# Nanobody mutations at a helical surface of a Listeria protein

The surface covered by the binder consists of helices and adjoining loops, with many acidic side chains set among hydrophobic ones. It belongs to a phosphotyrosine protein phosphatase I domain-containing protein from Listeria. All structures and binding effects described here are computed, not measured.

Target sequence: MNVLFVCTGNTCRSPLAEKILQDLRPDLDVRSAGTRALDGDAISGNSRQILAQMNLPTTHQAKKVTEADIDWADQIYVMTQKHQVELKSLFPKASDKIQLISEDKTDIPDPYGGSIEQYEITYYELKSAISERFL

Starting nanobody (VHH): EVQLLESGGGEVQPGGSLRLSCAASGFTVSDYDMSWYRQAPGKQREWVSVIRTSGRTLYAESVKGRFTISRDNAKNTLYLQMSSLRAEDTAVYYCAREPSREEGLGFPSWGQGTLVTVKP

Computed backbone of the complex, before any changes:
Amino acid sequence: MNVLFVCTGNTCRSPLAEKILQDLRPDLDVRSAGTRALDGDAISGNSRQILAQMNLPTTHQAKKVTEADIDWADQIYVMTQKHQVELKSLFPKASDKIQLISEDKTDIPDPYGGSIEQYEITYYELKSAISERFL
Amino acid sequence: EVQLLESGGGEVQPGGSLRLSCAASGFTVSDYDMSWYRQAPGKQREWVSVIRTSGRTLYAESVKGRFTISRDNAKNTLYLQMSSLRAEDTAVYYCAREPSREEGLGFPSWGQGTLVTVKP
């Protein structure tokens, strides 16, 4: 099963989600991308630090989401309702596979510009949502 | 064998306080990141708070300033002090042992849960 995580920059939230699910379910093919990412941007320093603290791979290059990524994915998970609306608008034929990662429709807030503590909170929120969805 | 037993749940008025306890056996609580999660009726289980092996604490935004996680290493027990309780805090609360770094990422080990009901 092919899983795609999408956030805005592909430097803060969706790289965390990608690495979490890859570790929990190594049987799945997992990617991440961003709606406004700049190809090749590095993962944020805080997200890299969280991954290192959790003994997860820290390698990542940001990627802007493409139609090929959308077609590759069996399921597409986004972080916020705003992401969901935007991505469905960009790729209307894929609307049925685009869902919020949180089943209760709670947004995962953007930690960008915040402290390491904000990124740690984001990590636990993502791990909780991913764990519940992929148990 | 790893066991986590929650207690201290009950009914409380809005603005009230409760202290949840989680008695652990089969491992030493100070060797693991320890968390509280909660599950409201009809919702997914959500993370509430963690105390790291270092003793550093983190809280979900919805509970920050109202809840305090702590542990008593001599009693091998995790606590959640809840204050200023609101109707939206009504949930089953689960104690959880997070996987160690040596075990890699995995799912937490869960307790059975204790029900907290905040009455209108």
């Amino acid at each position: 099963m092919n899983v795609l995580f999408v956030c805005t920059g592909n430097t803060c939230r969706s790289p965390l989600a990608e690495k979490i699910l890859q570790d929990l379910r190594p049987d799945l093919d997992v990617r991440s991308a961003g709606t406004r990412a700049l190809d090749g941007d590095a993962i944020s320093g805080n997200s890299r630090q969280i991954l290192a603290q959790m003994n997860l791979p820290t390698t990542h290059q940001a990627k802007k989401v493409t139609e090929a990524d959308i077609d590759w994915a069996d399921q597409i998970y986004v972080m916020t309702q705003k992401h969901q609306v935007e991505l469905k608008s960009l790729f209307p034929k894929a609307s049925d596979k685009i869902q919020l990662i949180s089943e209760d429709k709670t947004d995962i807030p953007d930690p960008y510009g915040g402290s390491i503590e904000q990124y740690e909170i984001t990590y636990y929120e993502l791990k909780s949502a991913i764990s519940e969805r992929f148990l | 064998e790893v066991q986590l037993l929650e207690s201290g749940g009950g009914e409380v008025q809005p603005g009230g306080s409760l202290r949840l306890s989680c008695a652990a056996s089969g491992f030493t609580v100070s060797d693991y990141d320890m968390s509280w999660y909660r599950q409201a009726p009809g919702k997914q289980r959500e993370w509430v708070s963690v105390i790291r092996t270092s003793g550093r604490t983190l809280y979900a935004e919805s509970v920050k300033g109202r809840f305090t996680i702590s542990r008593d290493n001599a009693k091998n027990t995790l606590y959640l002090q809840m204050s200023s309780l609101r109707a939206e805090d009504t949930a089953v609360y689960y104690c959880a042992r997070e996987p160690s770094r040596e075990e890699g990422l995995g799912f937490p080990s869960w307790g059975q849960g204790t029900l907290v009901t905040v009455k209108p």

Numbering is sequential along each chain, not by an antibody scheme. The starting design, which has no reliably predicted binding mode, is the first running best.

## 1. Arg101His + Leu105Gly

The Arg101His + Leu105Gly variant is predicted to be a weaker binder than the start and is dropped. Both mutations lie in CDR3, the third binding loop. Neither design docks convincingly, so contacts cannot explain the difference.

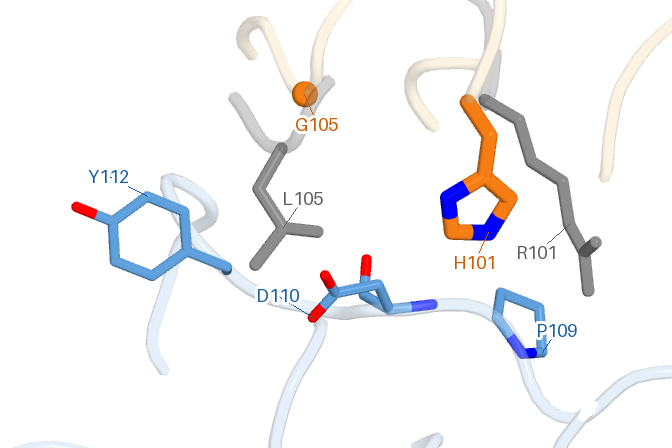
Arg101His + Leu105Gly near target Pro109, Asp110 and Tyr112, with the old binder overlaid on the new pose (old side chains gray, new orange, target blue). Only one of the repeated predictions is pictured each time, with dashes for its possible hydrogen bonds; the text follows the consensus of the predictions, so the two can differ.

## 2. Glu102Leu + Leu105Ile

Introduced into CDR3, Glu102Leu + Leu105Ile produces a predicted gain in binding and is kept. A defined complex emerges: binder Ile105 rests against target Ile20, Asp23, Leu24 and Leu56, and its backbone hydrogen-bonds to Asp23 and Lys127. Binder Leu102 makes no consistent contact. Removing a negative charge may suit this acidic surface, but neither mutation is tested alone.

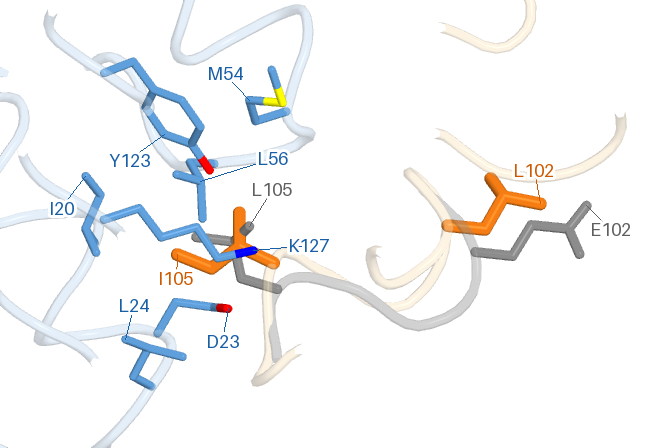
Glu102Leu + Leu105Ile with target Ile20, Asp23, Leu24, Leu56 and Lys127.

## 3. Ile105Gly

The Ile105Gly variant is modelled to associate more readily and becomes the running best. Glycine gives up the side-chain packing but keeps a backbone hydrogen bond to target Asp23. Binder Tyr37 now meets target Ser128, and binder Phe107 meets target Phe134, suggesting that less bulk lets other residues settle closer.

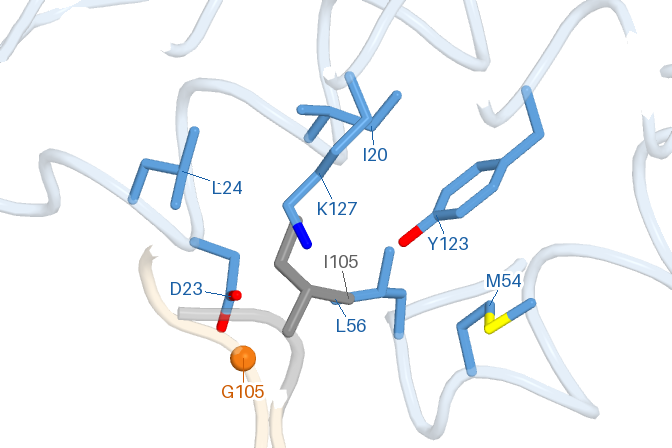
Ile105Gly with target Ile20, Asp23, Leu24 and Leu56.

## 4. Glu98Asp

Glu98Asp makes the binder stick far less tightly in the prediction and is rejected. In CDR3, Glu98 forms a salt bridge with target Lys127, whereas the variant has no dependable placement. Aspartate keeps the charge but is one carbon shorter, so reach probably matters.

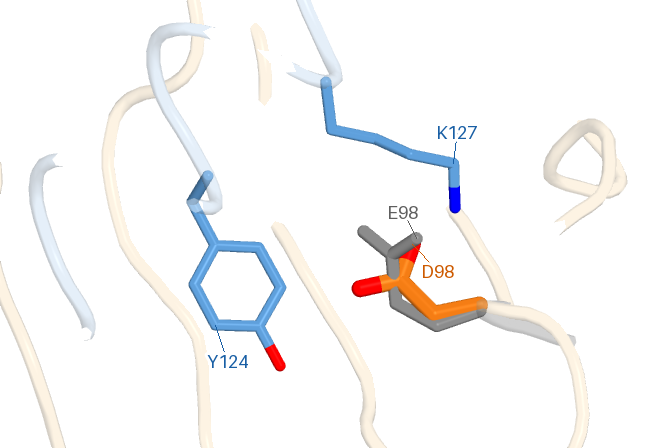
Glu98Asp, overlaid on the earlier pose, beside target Tyr124 and Lys127.

## 5. Leu102Arg + Gly105Glu

Set against the running best, Leu102Arg + Gly105Glu is a far weaker predicted binder and is discarded. Docking becomes uncertain. Glutamate may be repelled by target Asp23, which previously bonded to the backbone of binder Gly105, although the arginine could also contribute.

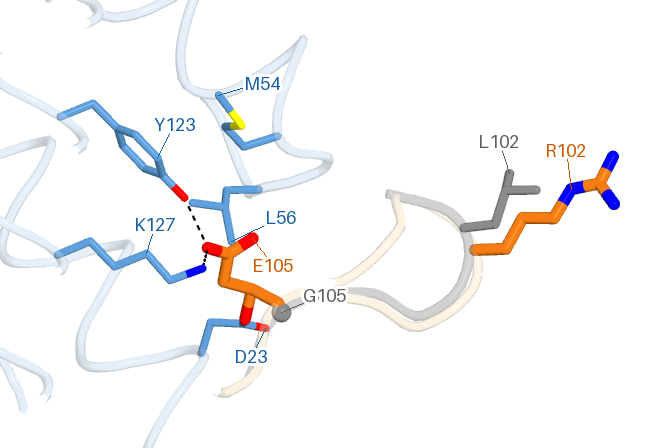
Leu102Arg + Gly105Glu with target Asp23, Leu56 and Lys127.

## 6. Asp33Tyr + Leu58Arg

Asp33Tyr + Leu58Arg produces a large computed loss in binding and is not kept. Beforehand, Asp33 in CDR1 hydrogen-bonds to target Tyr124, and Leu58 in CDR2 lies against target Glu117, Glu120 and Tyr124. Afterward no clear binding mode remains, perhaps because one or both larger side chains crowd that tyrosine.

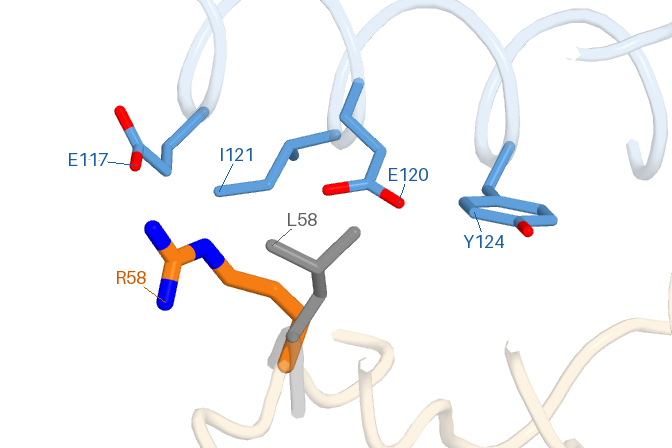
Leu58Arg with target Glu117, Glu120, Ile121 and Tyr124.

## 7. Leu58Tyr

The Leu58Tyr variant is expected to associate much less readily and is set aside. Leucine's fit against the target helix gives way to an unresolved complex. The aromatic ring may be too large for the space beside target Tyr124.

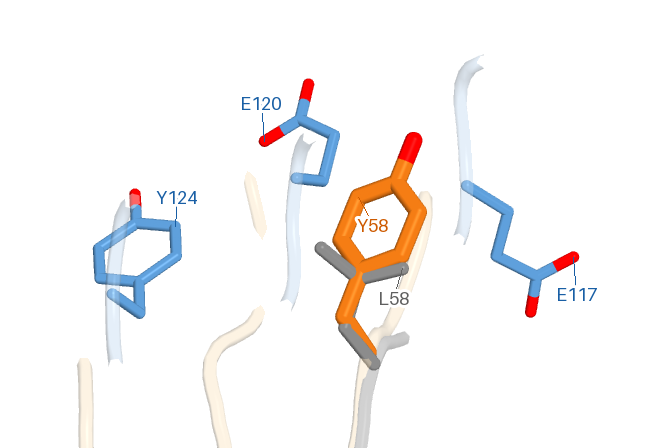
Leu58Tyr with target Glu117, Glu120 and Tyr124.

## 8. Arg56Ser + Arg101Gln

With Arg56Ser + Arg101Gln, the binder is predicted to stick about as before, and the running best stands. CDR2 position 56 loses its salt bridge to target Glu120. Binder position 101 loses its contacts with target Gln53 but keeps a backbone hydrogen bond to Asn55. New packing between binder Leu58 and target Ile121 may compensate.

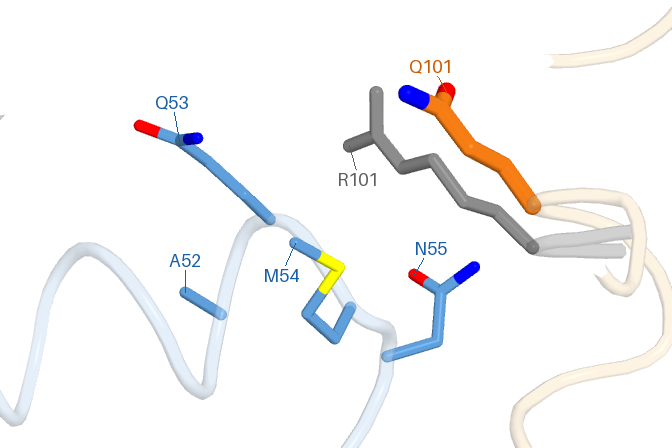
Arg101Gln with target Gln53, Met54 and Asn55.

## 9. Pro99Gly

The Pro99Gly variant is a far stronger predicted binder and is carried forward. Either residue at this CDR3 position only grazes target Lys127. Nearby, binder Arg101 gains packing against target Asp23, while its own backbone loses a hydrogen bond to target Asn55. These small changes hardly explain the gain; release from proline's rigid ring may let the loop sit more comfortably.

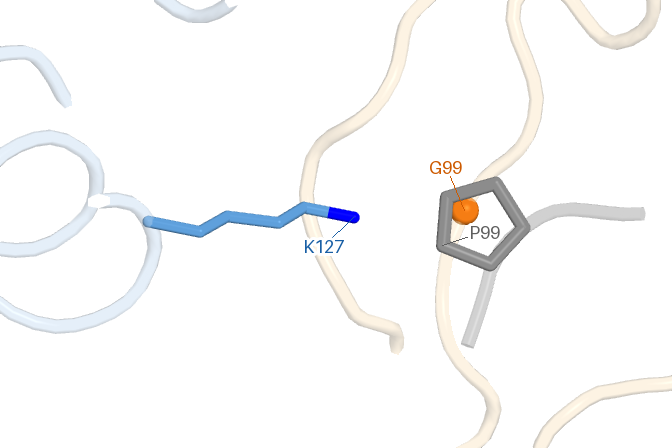
Pro99Gly beside target Lys127.

## 10. Arg56Gln + Tyr59Asp

Introduced into CDR2, Arg56Gln + Tyr59Asp produces a predicted loss in binding and is dropped. The salt bridge from binder Arg56 to target Glu120 disappears, as does the hydrogen bond from binder Arg52 to target Gln53. Binder position 59 only brushes target Ile121 in both designs. Since round 8 tolerates losing Arg56, the added negative charge may share the blame.

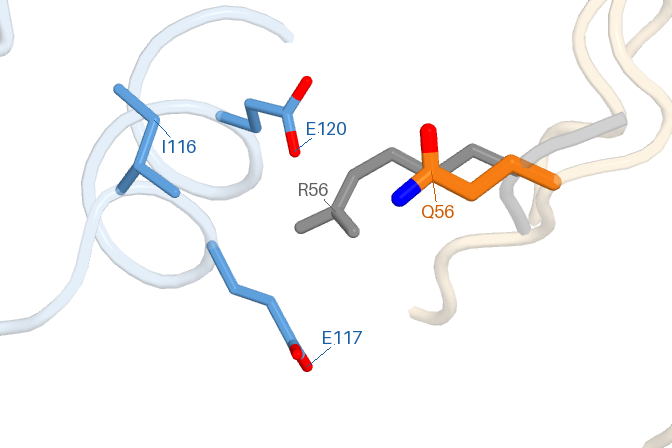
Arg56Gln with target Ile116, Glu117 and Glu120.

## 11. Gly99Gln

The Gly99Gln variant associates far less readily in the model and is rejected. Glutamine finds no stable partner, the binder shifts on the target, and binder Arg101 leaves target Asp23. The loop may need a conformation that glycine adopts most easily.

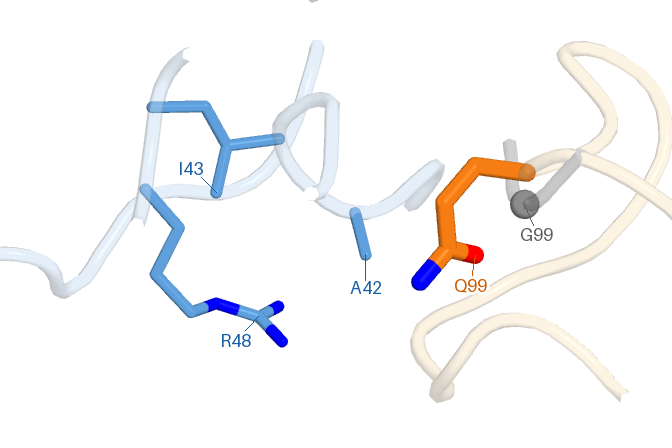
Gly99Gln near target Ala42, Ile43 and Arg48, with the old binder overlaid on the new pose.

## 12. Glu98Asp

Now tested alongside Gly99, Glu98Asp is again predicted to make the binder stick far less tightly and is discarded. Glutamate both leans on target Tyr124 and pairs with Lys127, while aspartate yields no trustworthy complex. A more flexible neighbor apparently cannot make up for the shorter reach.

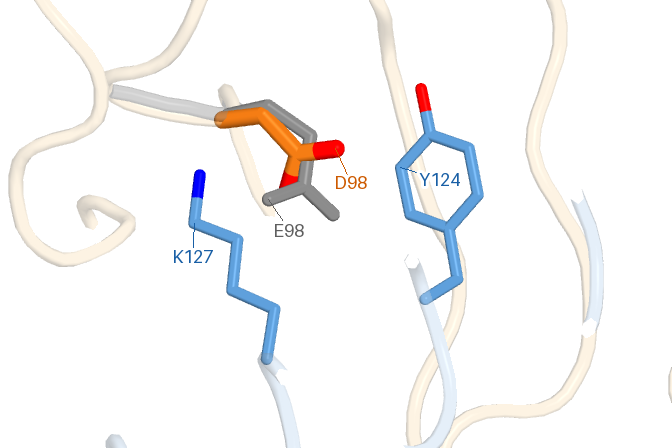
Glu98Asp, overlaid on the earlier pose, with target Tyr124 and Lys127.

## 13. Arg101Asn + Gly106Trp

The Arg101Asn + Gly106Trp variant is computed to be a much weaker binder and is not retained. Binder Arg101 contacts target Asp23, Asn55 and Pro57, whereas asparagine only skims Asp23. At CDR3 position 106, tryptophan trades a backbone hydrogen bond to target Lys127 for packing against Ile20, Asp23, Leu24 and Lys127. Binder Tyr37, Arg45 and Phe107 lose contacts with target Ser128, Glu132 and Phe134, respectively. The ring may prop the interface open, though its effect is not isolated.

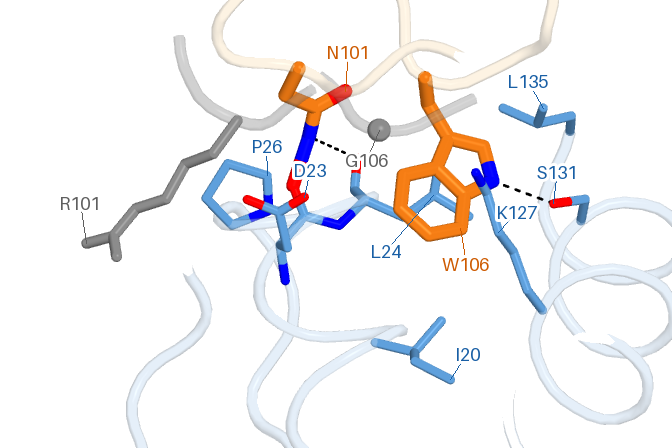
Arg101Asn + Gly106Trp with target Ile20, Asp23, Leu24 and Lys127.

## 14. Gly99Trp

Gly99Trp produces a large loss in modelled binding, so glycine stays. Tryptophan makes fuller contact with target Lys127, and binder Arg101 adds packing against target Asn55 and Leu56. However, binder Gly106 loses its hydrogen bond, and Tyr37 and Phe107 again part from target Ser128 and Phe134. Local packing seems to come at the expense of the wider fit.

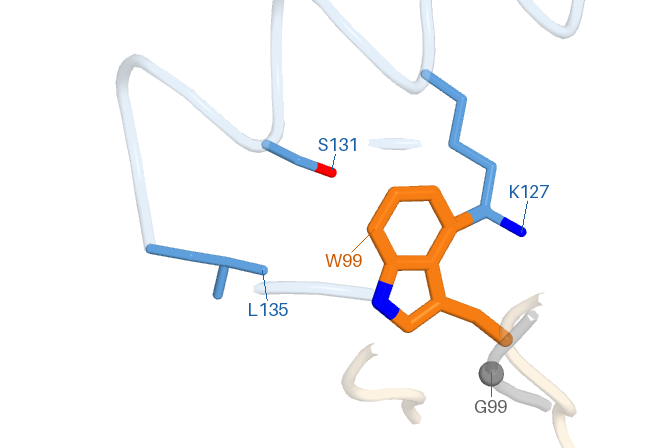
Gly99Trp with target Lys127, Ser131 and Leu135.

## 15. Leu58Asn

The Leu58Asn variant is predicted to associate about as readily as the running best and is not adopted. Asparagine, close to leucine in shape, hydrogen-bonds to target Glu120 and the Glu117 backbone and touches Ile121. Binder Gln44 and Pro108 gain contacts, and binder Glu46 escapes the like charge of target Asp104. These benefits appear to be offset by losing the hydrogen bond from binder Asp33 to target Tyr124 and the salt bridge from binder Lys64 to target Glu117.

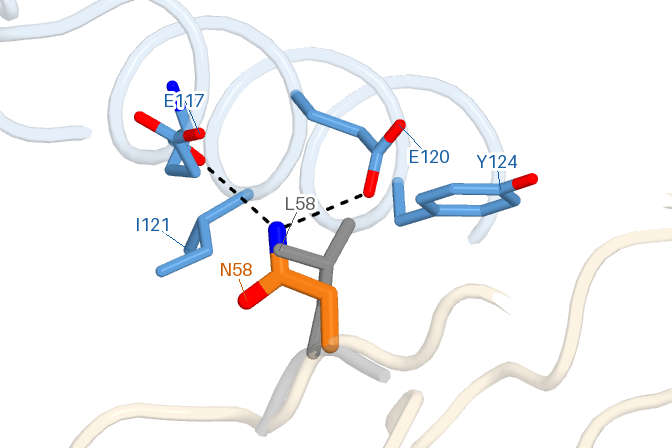
Leu58Asn with target Glu117, Glu120, Ile121 and Tyr124.

## 16. Asp33Trp + Arg101Lys

Asp33Trp + Arg101Lys is expected to make the binder stick much less tightly and is dropped. The original residues engage target Tyr124 and the Asp23, Asn55 and Pro57 patch, respectively, but the variant cannot be placed reliably. Lysine preserves the charge, so the bulky tryptophan is the likelier, though unproven, cause.

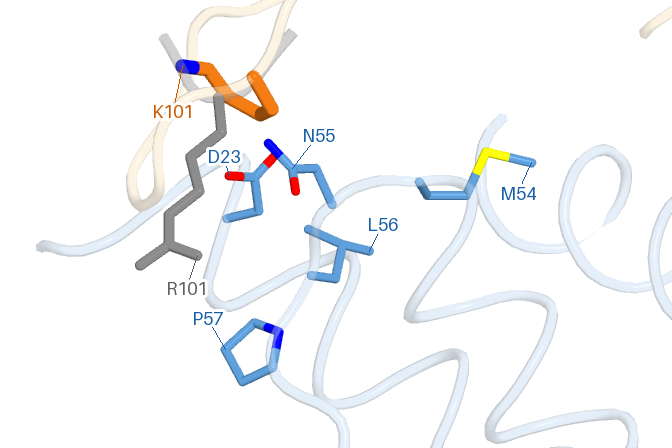
Arg101Lys with target Asp23, Asn55 and Pro57.

## 17. Asp33Leu

Set against the running best, Asp33Leu is a far weaker predicted binder and is rejected. Leucine cannot reproduce the hydrogen bond to target Tyr124, and no settled complex results. Round 15 loses that bond without net cost, so aspartate's small size or charge may matter more than the bond itself.

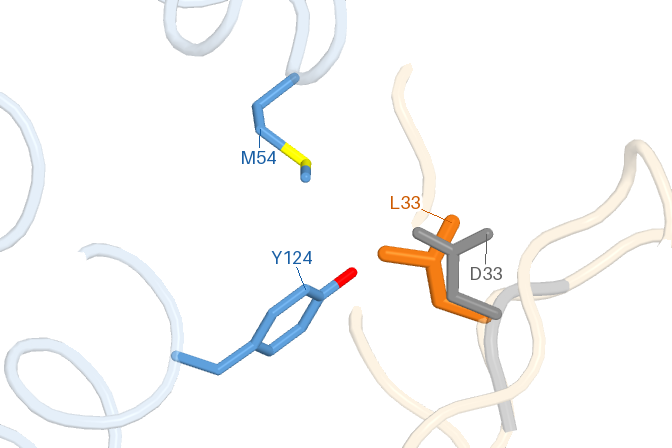
Asp33Leu, overlaid on the earlier pose, near target Met54 and Tyr124.

## 18. Val50Ala + Glu98Asp

Val50Ala + Glu98Asp produces a large predicted loss in binding and is discarded. Binder Val50, in CDR2, and Glu98 both lie against target Tyr124, and shortening them leaves the docking undefined. Glu98Asp is already damaging alone, so the effect of alanine is unknown.

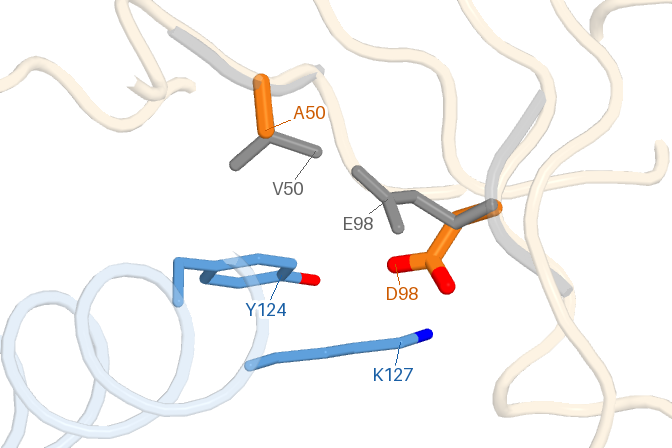
Val50Ala + Glu98Asp, overlaid on the earlier pose, with target Tyr124 and Lys127.

## Final design

The overall best comes from round 9 and differs from the start by Pro99Gly + Glu102Leu + Leu105Gly. Its predicted binding is far stronger than that of the start, and its interface is modelled with confidence.

Final sequence: EVQLLESGGGEVQPGGSLRLSCAASGFTVSDYDMSWYRQAPGKQREWVSVIRTSGRTLYAESVKGRFTISRDNAKNTLYLQMSSLRAEDTAVYYCAREGSRLEGGGFPSWGQGTLVTVKP

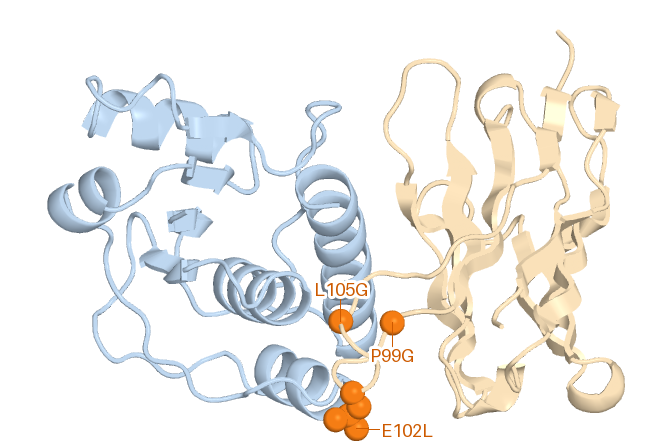
The whole final complex, with the target pale blue, the binder pale orange and the side chains that differ from the start as orange spheres.

## What this target wants from a binder

The predictions favor a close fit around target Tyr124 and Lys127. On the binder, this means the reach of glutamate at 98, aspartate over larger hydrophobic residues at 33, and a medium-sized leucine or asparagine at 58. Binder Trp47 and Val50 complete the packing around the tyrosine.

In the modelled complex, binder Arg45, Arg52, Arg56 and Lys64 pair with target glutamates, although Arg56 appears replaceable in at least one combination. Binder Phe107 and Trp110 cover the hydrophobic patch around target Leu135, and binder Tyr37 rests on target Ser128; these aromatic positions are not tested by mutation.

Within CDR3, the predictions favor glycine at 99 and 105, and tentatively at 106. They argue against shortening Glu98, placing tyrosine at 58, or adding loop bulk that wins local contacts while displacing others across the interface.